# Redesigning a minibinder against a YcgL domain

The starting design is a 92-residue helical minibinder that lies across the strands of its target, the gammaproteobacterial YcgL domain-containing protein NCTC12872_00483.

Target sequence: MICAIYRSSKKEGMYLYIEKKEDFSSLPEELLNSFGKPQFAMLFNLKGEKQLRIASNDEVLNTIKQQGFYLQVPPLPENLLNSLK

Starting binder: MTREEAKKWFRENIEEVVKENPEYANVYKEMLKEGLENGLKDSFYMIAADFWRLGFGPDEEEEGLSEEEIEEMINLFAETFGEVLIELFLNQ

Co-folded model of the target and the binder:
Amino acid sequence: MICAIYRSSKKEGMYLYIEKKEDFSSLPEELLNSFGKPQFAMLFNLKGEKQLRIASNDEVLNTIKQQGFYLQVPPLPENLLNSLK
Amino acid sequence: MTREEAKKWFRENIEEVVKENPEYANVYKEMLKEGLENGLKDSFYMIAADFWRLGFGPDEEEEGLSEEEIEEMINLFAETFGEVLIELFLNQ
Repeated sequence: MICAIYRSSKKEGMYLYIEKKEDFSSLPEELLNSFGKPQFAMLFNLKGEKQLRIASNDEVLNTIKQQGFYLQVPPLPENLLNSLK
Repeated sequence: MTREEAKKWFRENIEEVVKENPEYANVYKEMLKEGLENGLKDSFYMIAADFWRLGFGPDEEEEGLSEEEIEEMINLFAETFGEVLIELFLNQ
């Protein structure tokens, strides 16, 4: 599966993965409103040799097949976790 | 990651995508047109930044990169991405 990856215009560090470029029909309306206008980042092969660092390719692929999209949230910084202790 | 490693990554990714989905060559051709009209660095700065934020670029902490060095590498990778598009789609 080639997925299309989009950067959020409203939420820094948030990315949206969908199966077909420019086809946002599977997204809940509230999600798309909070995500803002999607800004194209890249096309990526989830079945190829290159691996995502932020999640497994299989996790992303299966989630897209199940619900139509994968939403990457920014990771919680390690320093923030230490400050909460 | 060196410029040459990033160039290889971009080239391999684009070739693999087009091999699986030949229609997506048009996406890259439109990006190339944009880059030639408006400048490679400006057109692809956010593409290069996305490459990094998605985790494919060097780890800033492991490499000890300053904010200025990160900015310089993003601009370099943006130009490199554009060079790959030229090589794949303009000279073919």

All structures and binding effects here are computed predictions, not laboratory measurements. Target residues are labelled as such; all others belong to the binder.

Helix 1 runs along target L43, F44, N45 and K50. Helix 2 covers target I2, K21, F40 and L43, while helix 3 meets target R7, Y15, A41 and M42. Each variant is compared with the parent sequence, meaning the best design so far, which changes only when a variant outperforms it.

## N13E

Q: Does the N13E variant retain, exceed or fall short of the parent's predicted binding?

A: It falls short. In helix 1, N13 hydrogen-bonds to the backbone of target L43. E13 bonds to the backbone of target N45 instead and touches target F44, while helix 3 loses contacts with target A41 and M42. A charge may sit poorly beside this greasy strand.

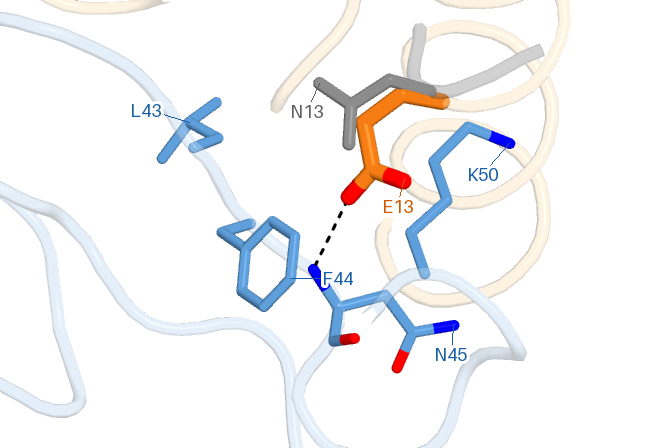
N13E near target L43, F44, N45 and K50, with the old side chain gray, the new one orange and target residues blue. These views use one predicted model apiece and draw its polar contacts as dashes; the discussion ignores those that don't recur across predictions.

## Y24R

Q: Only variants predicted to improve binding are kept. Does Y24R qualify?

A: It doesn't; predicted binding drops sharply, and the model finds no reliable placement. Y24 in helix 2 rests against target I2, K21 and L43 and hydrogen-bonds to that lysine's backbone. Flexible, charged arginine is probably a poor substitute for a ring on this largely nonpolar patch.

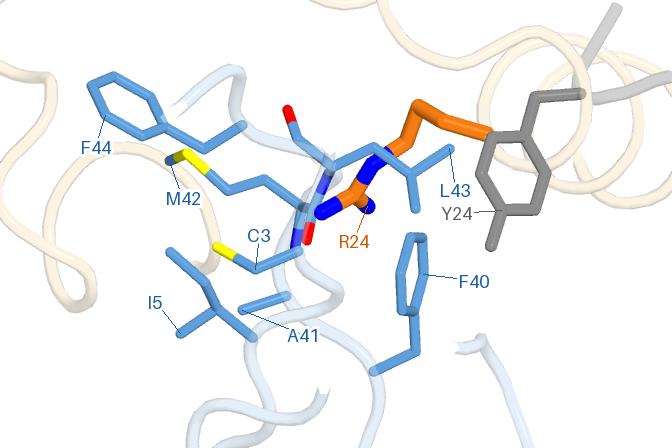
Y24R laid onto the earlier design's pose, near target F40, M42 and L43.

## E16T, Y24H and D50L

Q: With E16T, Y24H and D50L, is binding predicted to be tighter or looser?

A: Much looser, with no dependable docking. The replacements disturb three helices at once: E16 against target N45, Y24 against target I2 and L43, and D50, which forms a salt bridge with target R7 and a hydrogen bond with target Y15. None can be blamed individually.

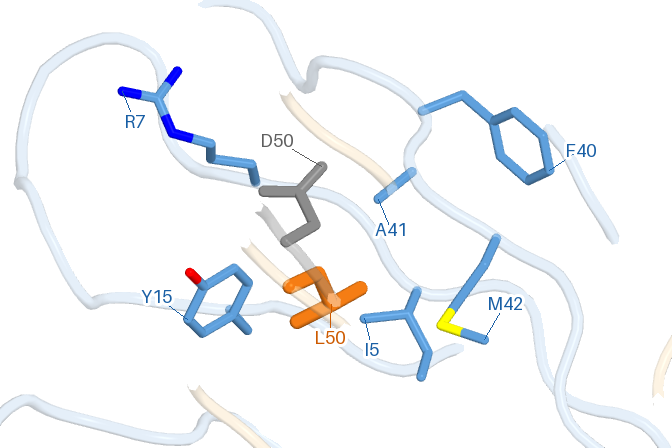
D50L near target R7, Y15 and A41.

## E12D, M31E and I47L

Q: Is predicted binding preserved, improved or reduced following E12D, M31E and I47L?

A: Preserved. The shorter D12 keeps the salt bridge to target K50. E31 and L47 only graze target F40 and A41, respectively, suggesting that the firmer contacts of M31 and I47 matter little. The parent stays.

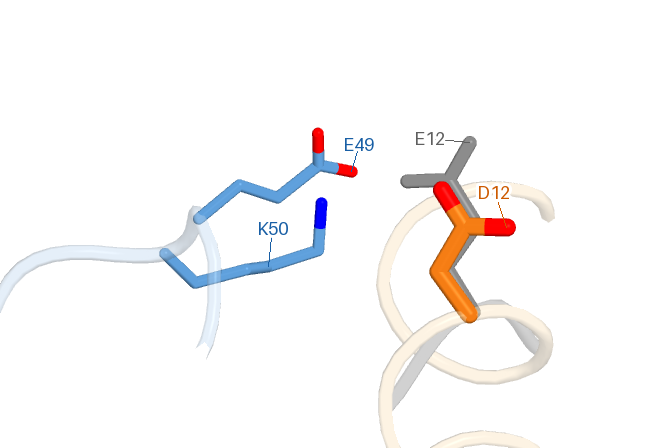
E12D near target E49 and K50.

## E12D, N21M and Y28K

Q: Do E12D, N21M and Y28K strengthen the modelled hold on the target?

A: No, it gets far weaker, and the binder shifts. Loop residue 21 moves from target I2 to target L43, which K28 fails to cover as Y28 did. D12 loses its salt bridge, and Y24 leaves target I2. Since E12D was tolerated in other company, the other replacements are likelier causes.

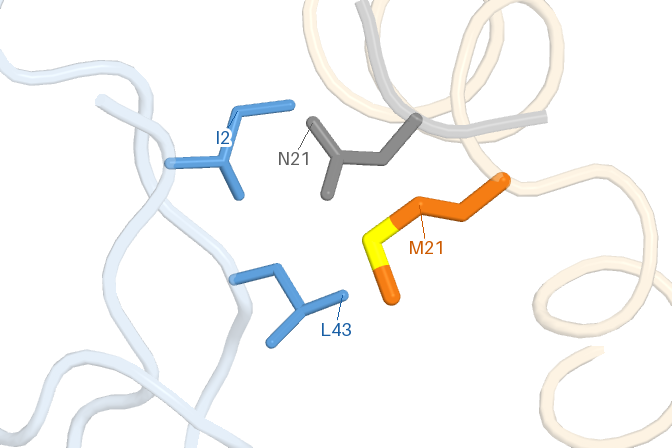
N21M near target I2 and L43.

## R53I

Q: Does R53I leave predicted binding intact?

A: Yes, and it improves it. In helix 3, the binder's R53 leans on target Y15 and pairs with target E12. I53 gives up that salt bridge and only brushes target Y15, R53 and I54, so local contacts don't explain the gain. Farther away, E16 gains contacts with target N45 and E49, and V17 with target F44. This variant becomes the parent sequence.

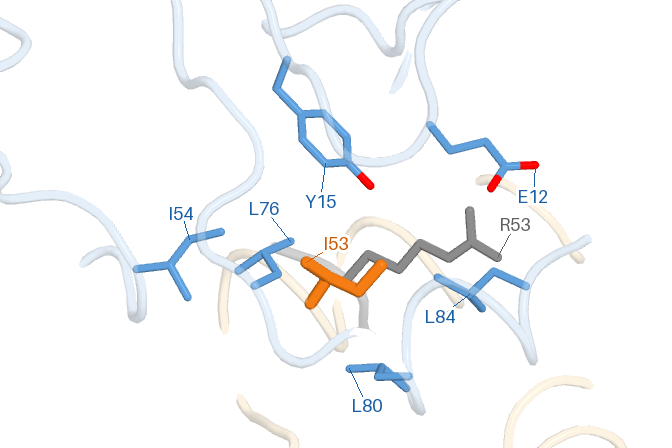
R53I near target E12, Y15 and I54.

## E12D, E20Q and F51M

Q: Does the variant with E12D, E20Q and F51M match, exceed or fall short of the parent's computed binding?

A: It falls far short. Q20 still touches target I2, and M51 still touches target M42. However, D12 loses target K50, and E16 loses its hydrogen bonds to target N45 and E49. Helix 1 appears to loosen, though the responsible replacement is unclear.

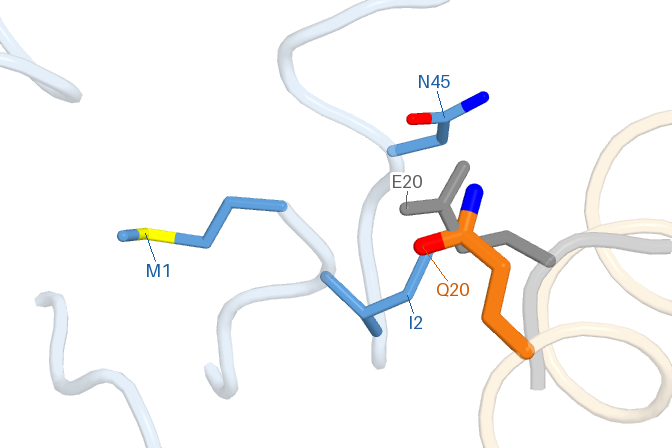
E20Q near target M1, I2 and N45.

## N13F, G55F and I70L

Q: Do N13F, G55F and I70L qualify as a predicted improvement?

A: They qualify; modelled binding goes up. F13 trades a hydrogen bond for broad contact with target M42, L43, F44 and K50. In helix 3, F55 reaches target F44, Q51 and L52, where glycine offered almost nothing. L70, in helix 4, makes no lasting contact. The rings plausibly bury more nonpolar surface, although this variant cannot divide the credit. All three replacements join the parent sequence.

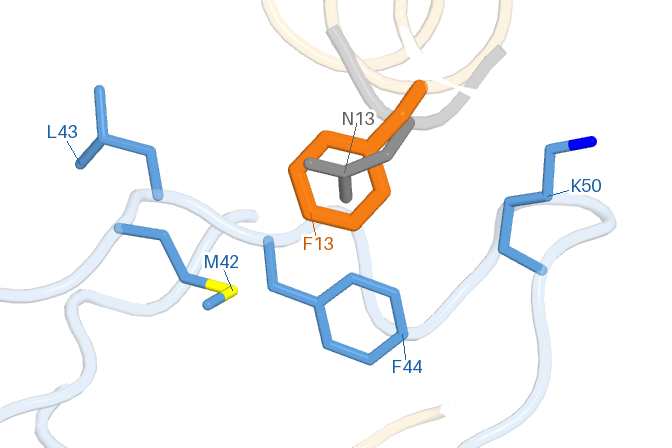
N13F near target M42, L43, F44 and K50.

## E12R, F51Y and L54D

Q: Should E12R, F51Y and L54D bind more tightly or more loosely than the parent?

A: Far more loosely in the prediction, which settles on no convincing complex. R12 replaces the acidic partner of target K50 with a like charge. Y51 adds a hydroxyl near target M42, and D54 puts a charge where leucine nestles against target I5, Y15 and M42. Any of these could hurt.

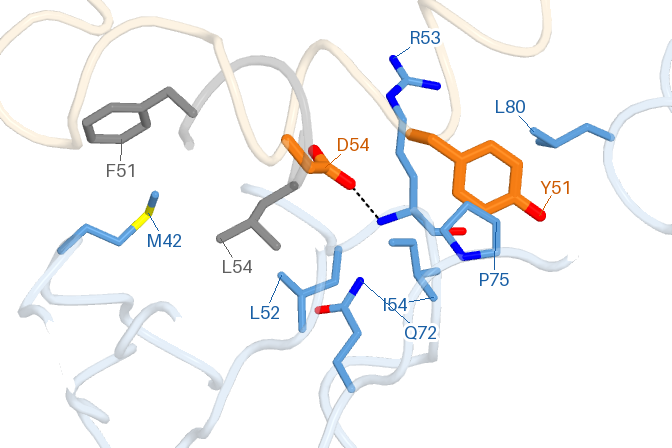
L54D and F51Y near target M42, L52 and R53.

## F13V

Q: Is computed binding preserved, improved or reduced following F13V?

A: Reduced. Valine keeps contact with target K50 but loses target M42, L43 and F44. This single replacement shows that F13 contributes, probably because hydrophobic character needs enough reach to cover the strand.

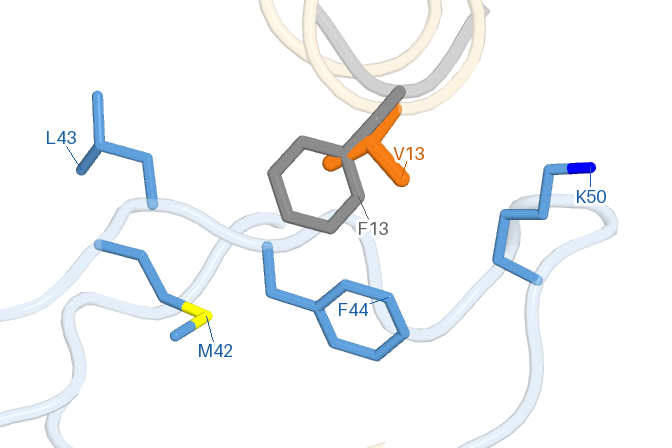
F13V near target M42, L43, F44 and K50.

## Y28D, D50Q and F56M

Q: Do Y28D, D50Q and F56M strengthen predicted binding?

A: No, it becomes much weaker, and the binder's placement is uncertain. D28 brings a charge near target L43, Q50 removes the charge facing target R7, and M56 replaces a ring that only skims target R53. Their effects cannot be separated.

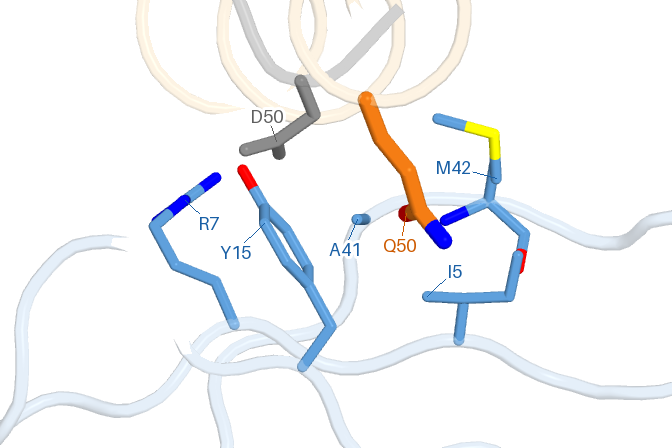
D50Q laid onto the earlier design's pose, near target R7, Y15 and A41.

## P58Y

Q: Does P58Y leave modelled binding intact?

A: Yes, essentially untouched. The backbone of loop residue P58 hydrogen-bonds to target R53, which Y58 only brushes. D59 gains a salt bridge to that arginine, perhaps compensating. The parent keeps proline.

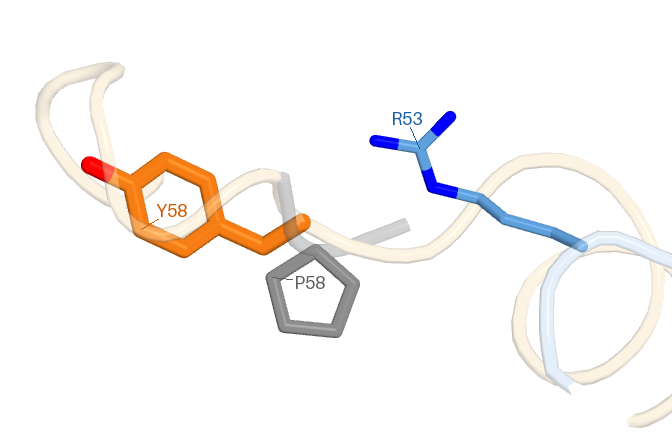
P58Y near target R53.

## I53R

Q: Does I53R retain, exceed or fall short of the parent's predicted binding?

A: It retains it. The restored arginine keeps isoleucine's contact with target Y15 and backbone hydrogen bond to target R53, and adds a hydrogen bond to the tyrosine. Isoleucine's earlier advantage thus seems to depend on the surrounding sequence. I53 stays.

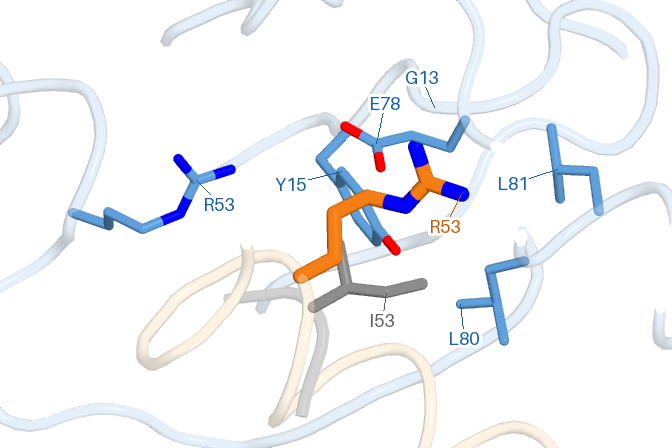
I53R near target Y15 and R53.

## F56E

Q: Does F56E earn a place by improving predicted binding?

A: It doesn't; computed binding goes down. At the end of helix 3, E56 lies more closely against target R53 than F56 does and gains a backbone hydrogen bond with target Q51. G57 loses its bond to target R53, but the contacts don't clearly explain the decline.

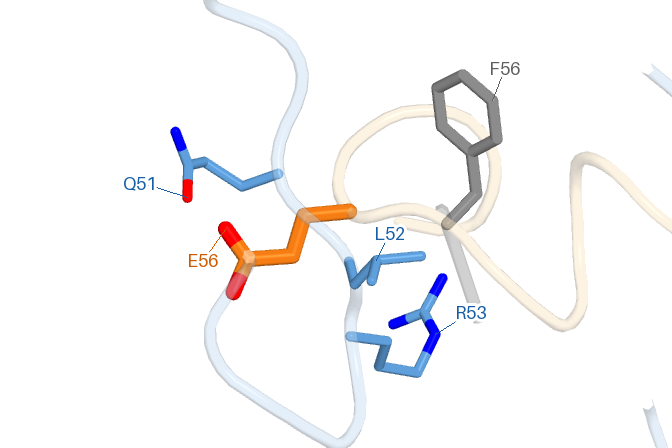
F56E near target Q51, L52 and R53.

## F13Q, E16T and F56Y

Q: Are F13Q, E16T and F56Y expected to tighten or loosen binding?

A: They are expected to loosen it. Q13 hydrogen-bonds to the backbone of target L43 but gives up the ring's broad coverage. T16 touches target N45 without glutamate's hydrogen bonds, while Y56 gains a backbone bond to target R53. Losing F13 is a plausible contributor, given F13V.

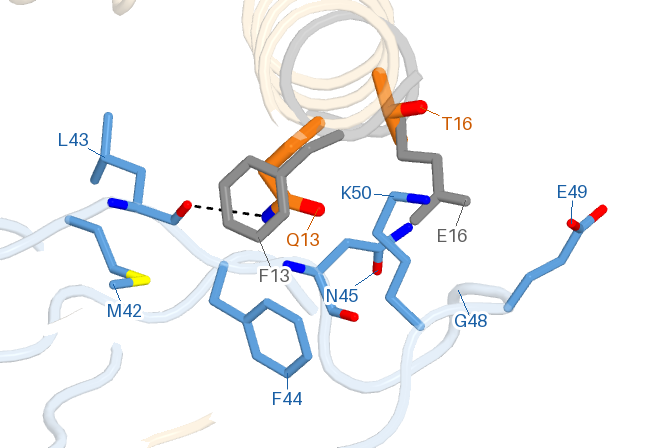
F13Q and E16T near target L43, F44, N45 and E49.

## E12L, I47V and E63G

Q: Is predicted binding preserved, improved or reduced following E12L, I47V and E63G?

A: Greatly reduced, with no trustworthy binding arrangement. L12 cannot form the salt bridge to target K50. I47 has only glancing contact with target R7, F40 and A41, and loop residue E63 has no persistent contact. Replacing them might affect the binder's own fold, but the cause is unresolved.

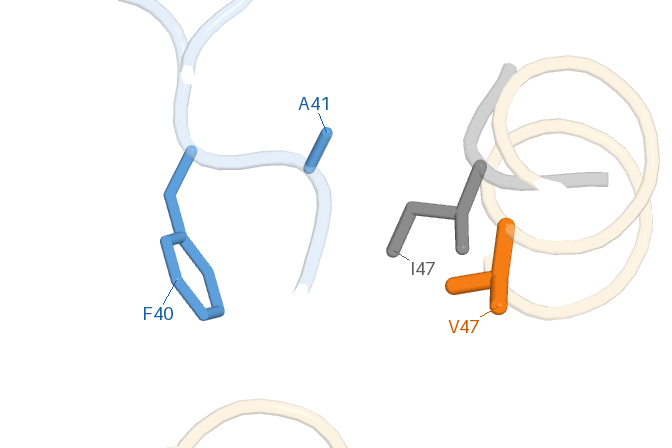
I47V laid onto the earlier design's pose, near target F40 and A41.

## D50A

Q: Does D50A strengthen the computed hold on the target?

A: No, it stays roughly where it was. Alanine still touches target Y15 but loses the hydrogen bond to it and the salt bridge to target R7. Those bonds may only just repay the cost of taking aspartate out of water. The parent keeps D50.

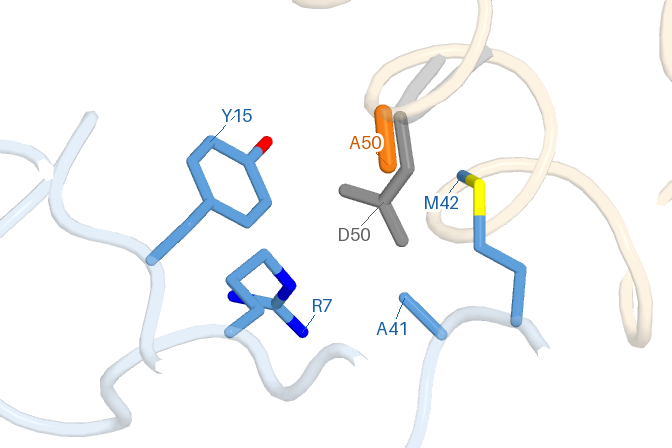
D50A near target R7, Y15 and A41.

## E12H, E16A and F56T

Q: Do E12H, E16A and F56T leave predicted binding intact?

A: No, they impair it. H12 touches target K50 without a salt bridge. A16 keeps its backbone bond to target N45 but loses target G48 and E49, while T56, like F56, only skims target R53. F13 also loses target L43, so a looser helix 1 may contribute.

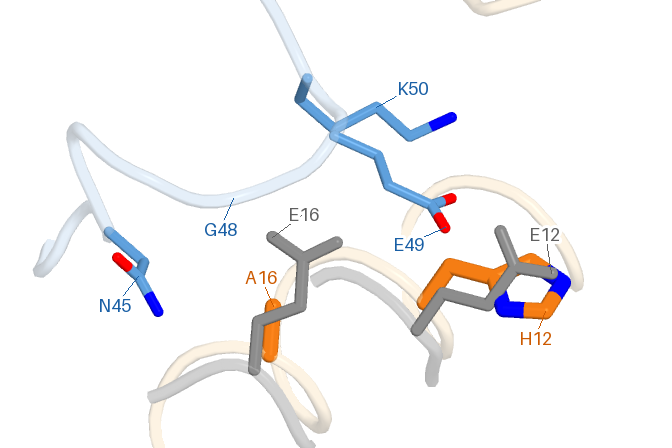
E16A and E12H near target N45, G48, E49 and K50.

## V27E, D50S and F55I

Q: Does the variant with V27E, D50S and F55I match, exceed or fall short of the parent's modelled binding?

A: It falls short. In helix 2, E27 gains a salt bridge to target K21 but loses target F40. S50 keeps the hydrogen bond to target Y15 without reaching target R7. I55 retains target F44 but loses target Q51 and L52. Since D50A is tolerated, reduced nonpolar coverage at 27 or 55 seems the likelier cause.

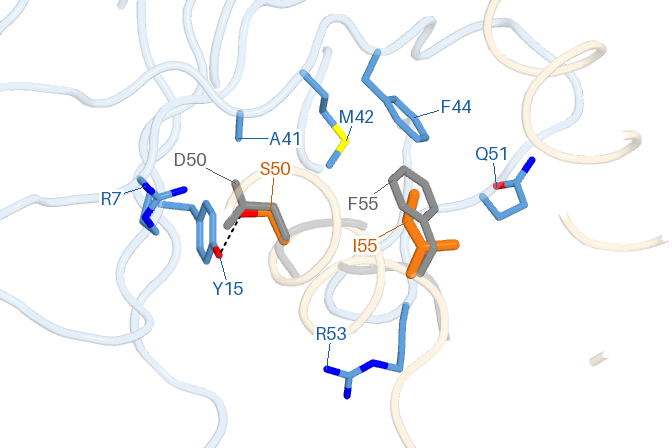
D50S and F55I near target R7, Y15, F44 and Q51.

## What this target wants from a binder

The best design carries N13F, R53I, G55F and I70L. Its modelled interface is confident, and it is predicted to bind far better than the starting design.

Final binder: MTREEAKKWFREFIEEVVKENPEYANVYKEMLKEGLENGLKDSFYMIAADFWILFFGPDEEEEGLSEEELEEMINLFAETFGEVLIELFLNQ

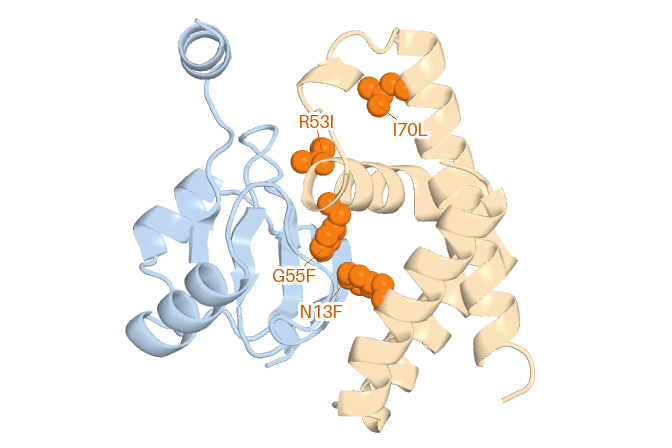
The final complex, with the target pale blue, the binder pale orange and side chains that differ from the start as orange spheres.

The predictions favor broad nonpolar coverage of the target's strands. The clearest preferences are for phenylalanine at 13, spanning target M42, L43, F44 and K50, and tyrosine over arginine at 24, beside target I2 and L43. Hydrophobic V17, V27, F51, L54 and F55 complete this surface, though none is tested alone.

At the edge, the predictions appear to favor an acid at 12 facing target K50, and glutamate at 16 bonding to the backbone of target E49; both inferences rest on combined replacements. Position 50 accepts alanine, 58 accepts tyrosine, and 53 takes isoleucine or arginine in the final background.

The predictions disfavor shrinking F13, placing charges against the nonpolar patch, and swapping F56 for glutamate. An added salt bridge or hydrogen bond does not by itself make a design better.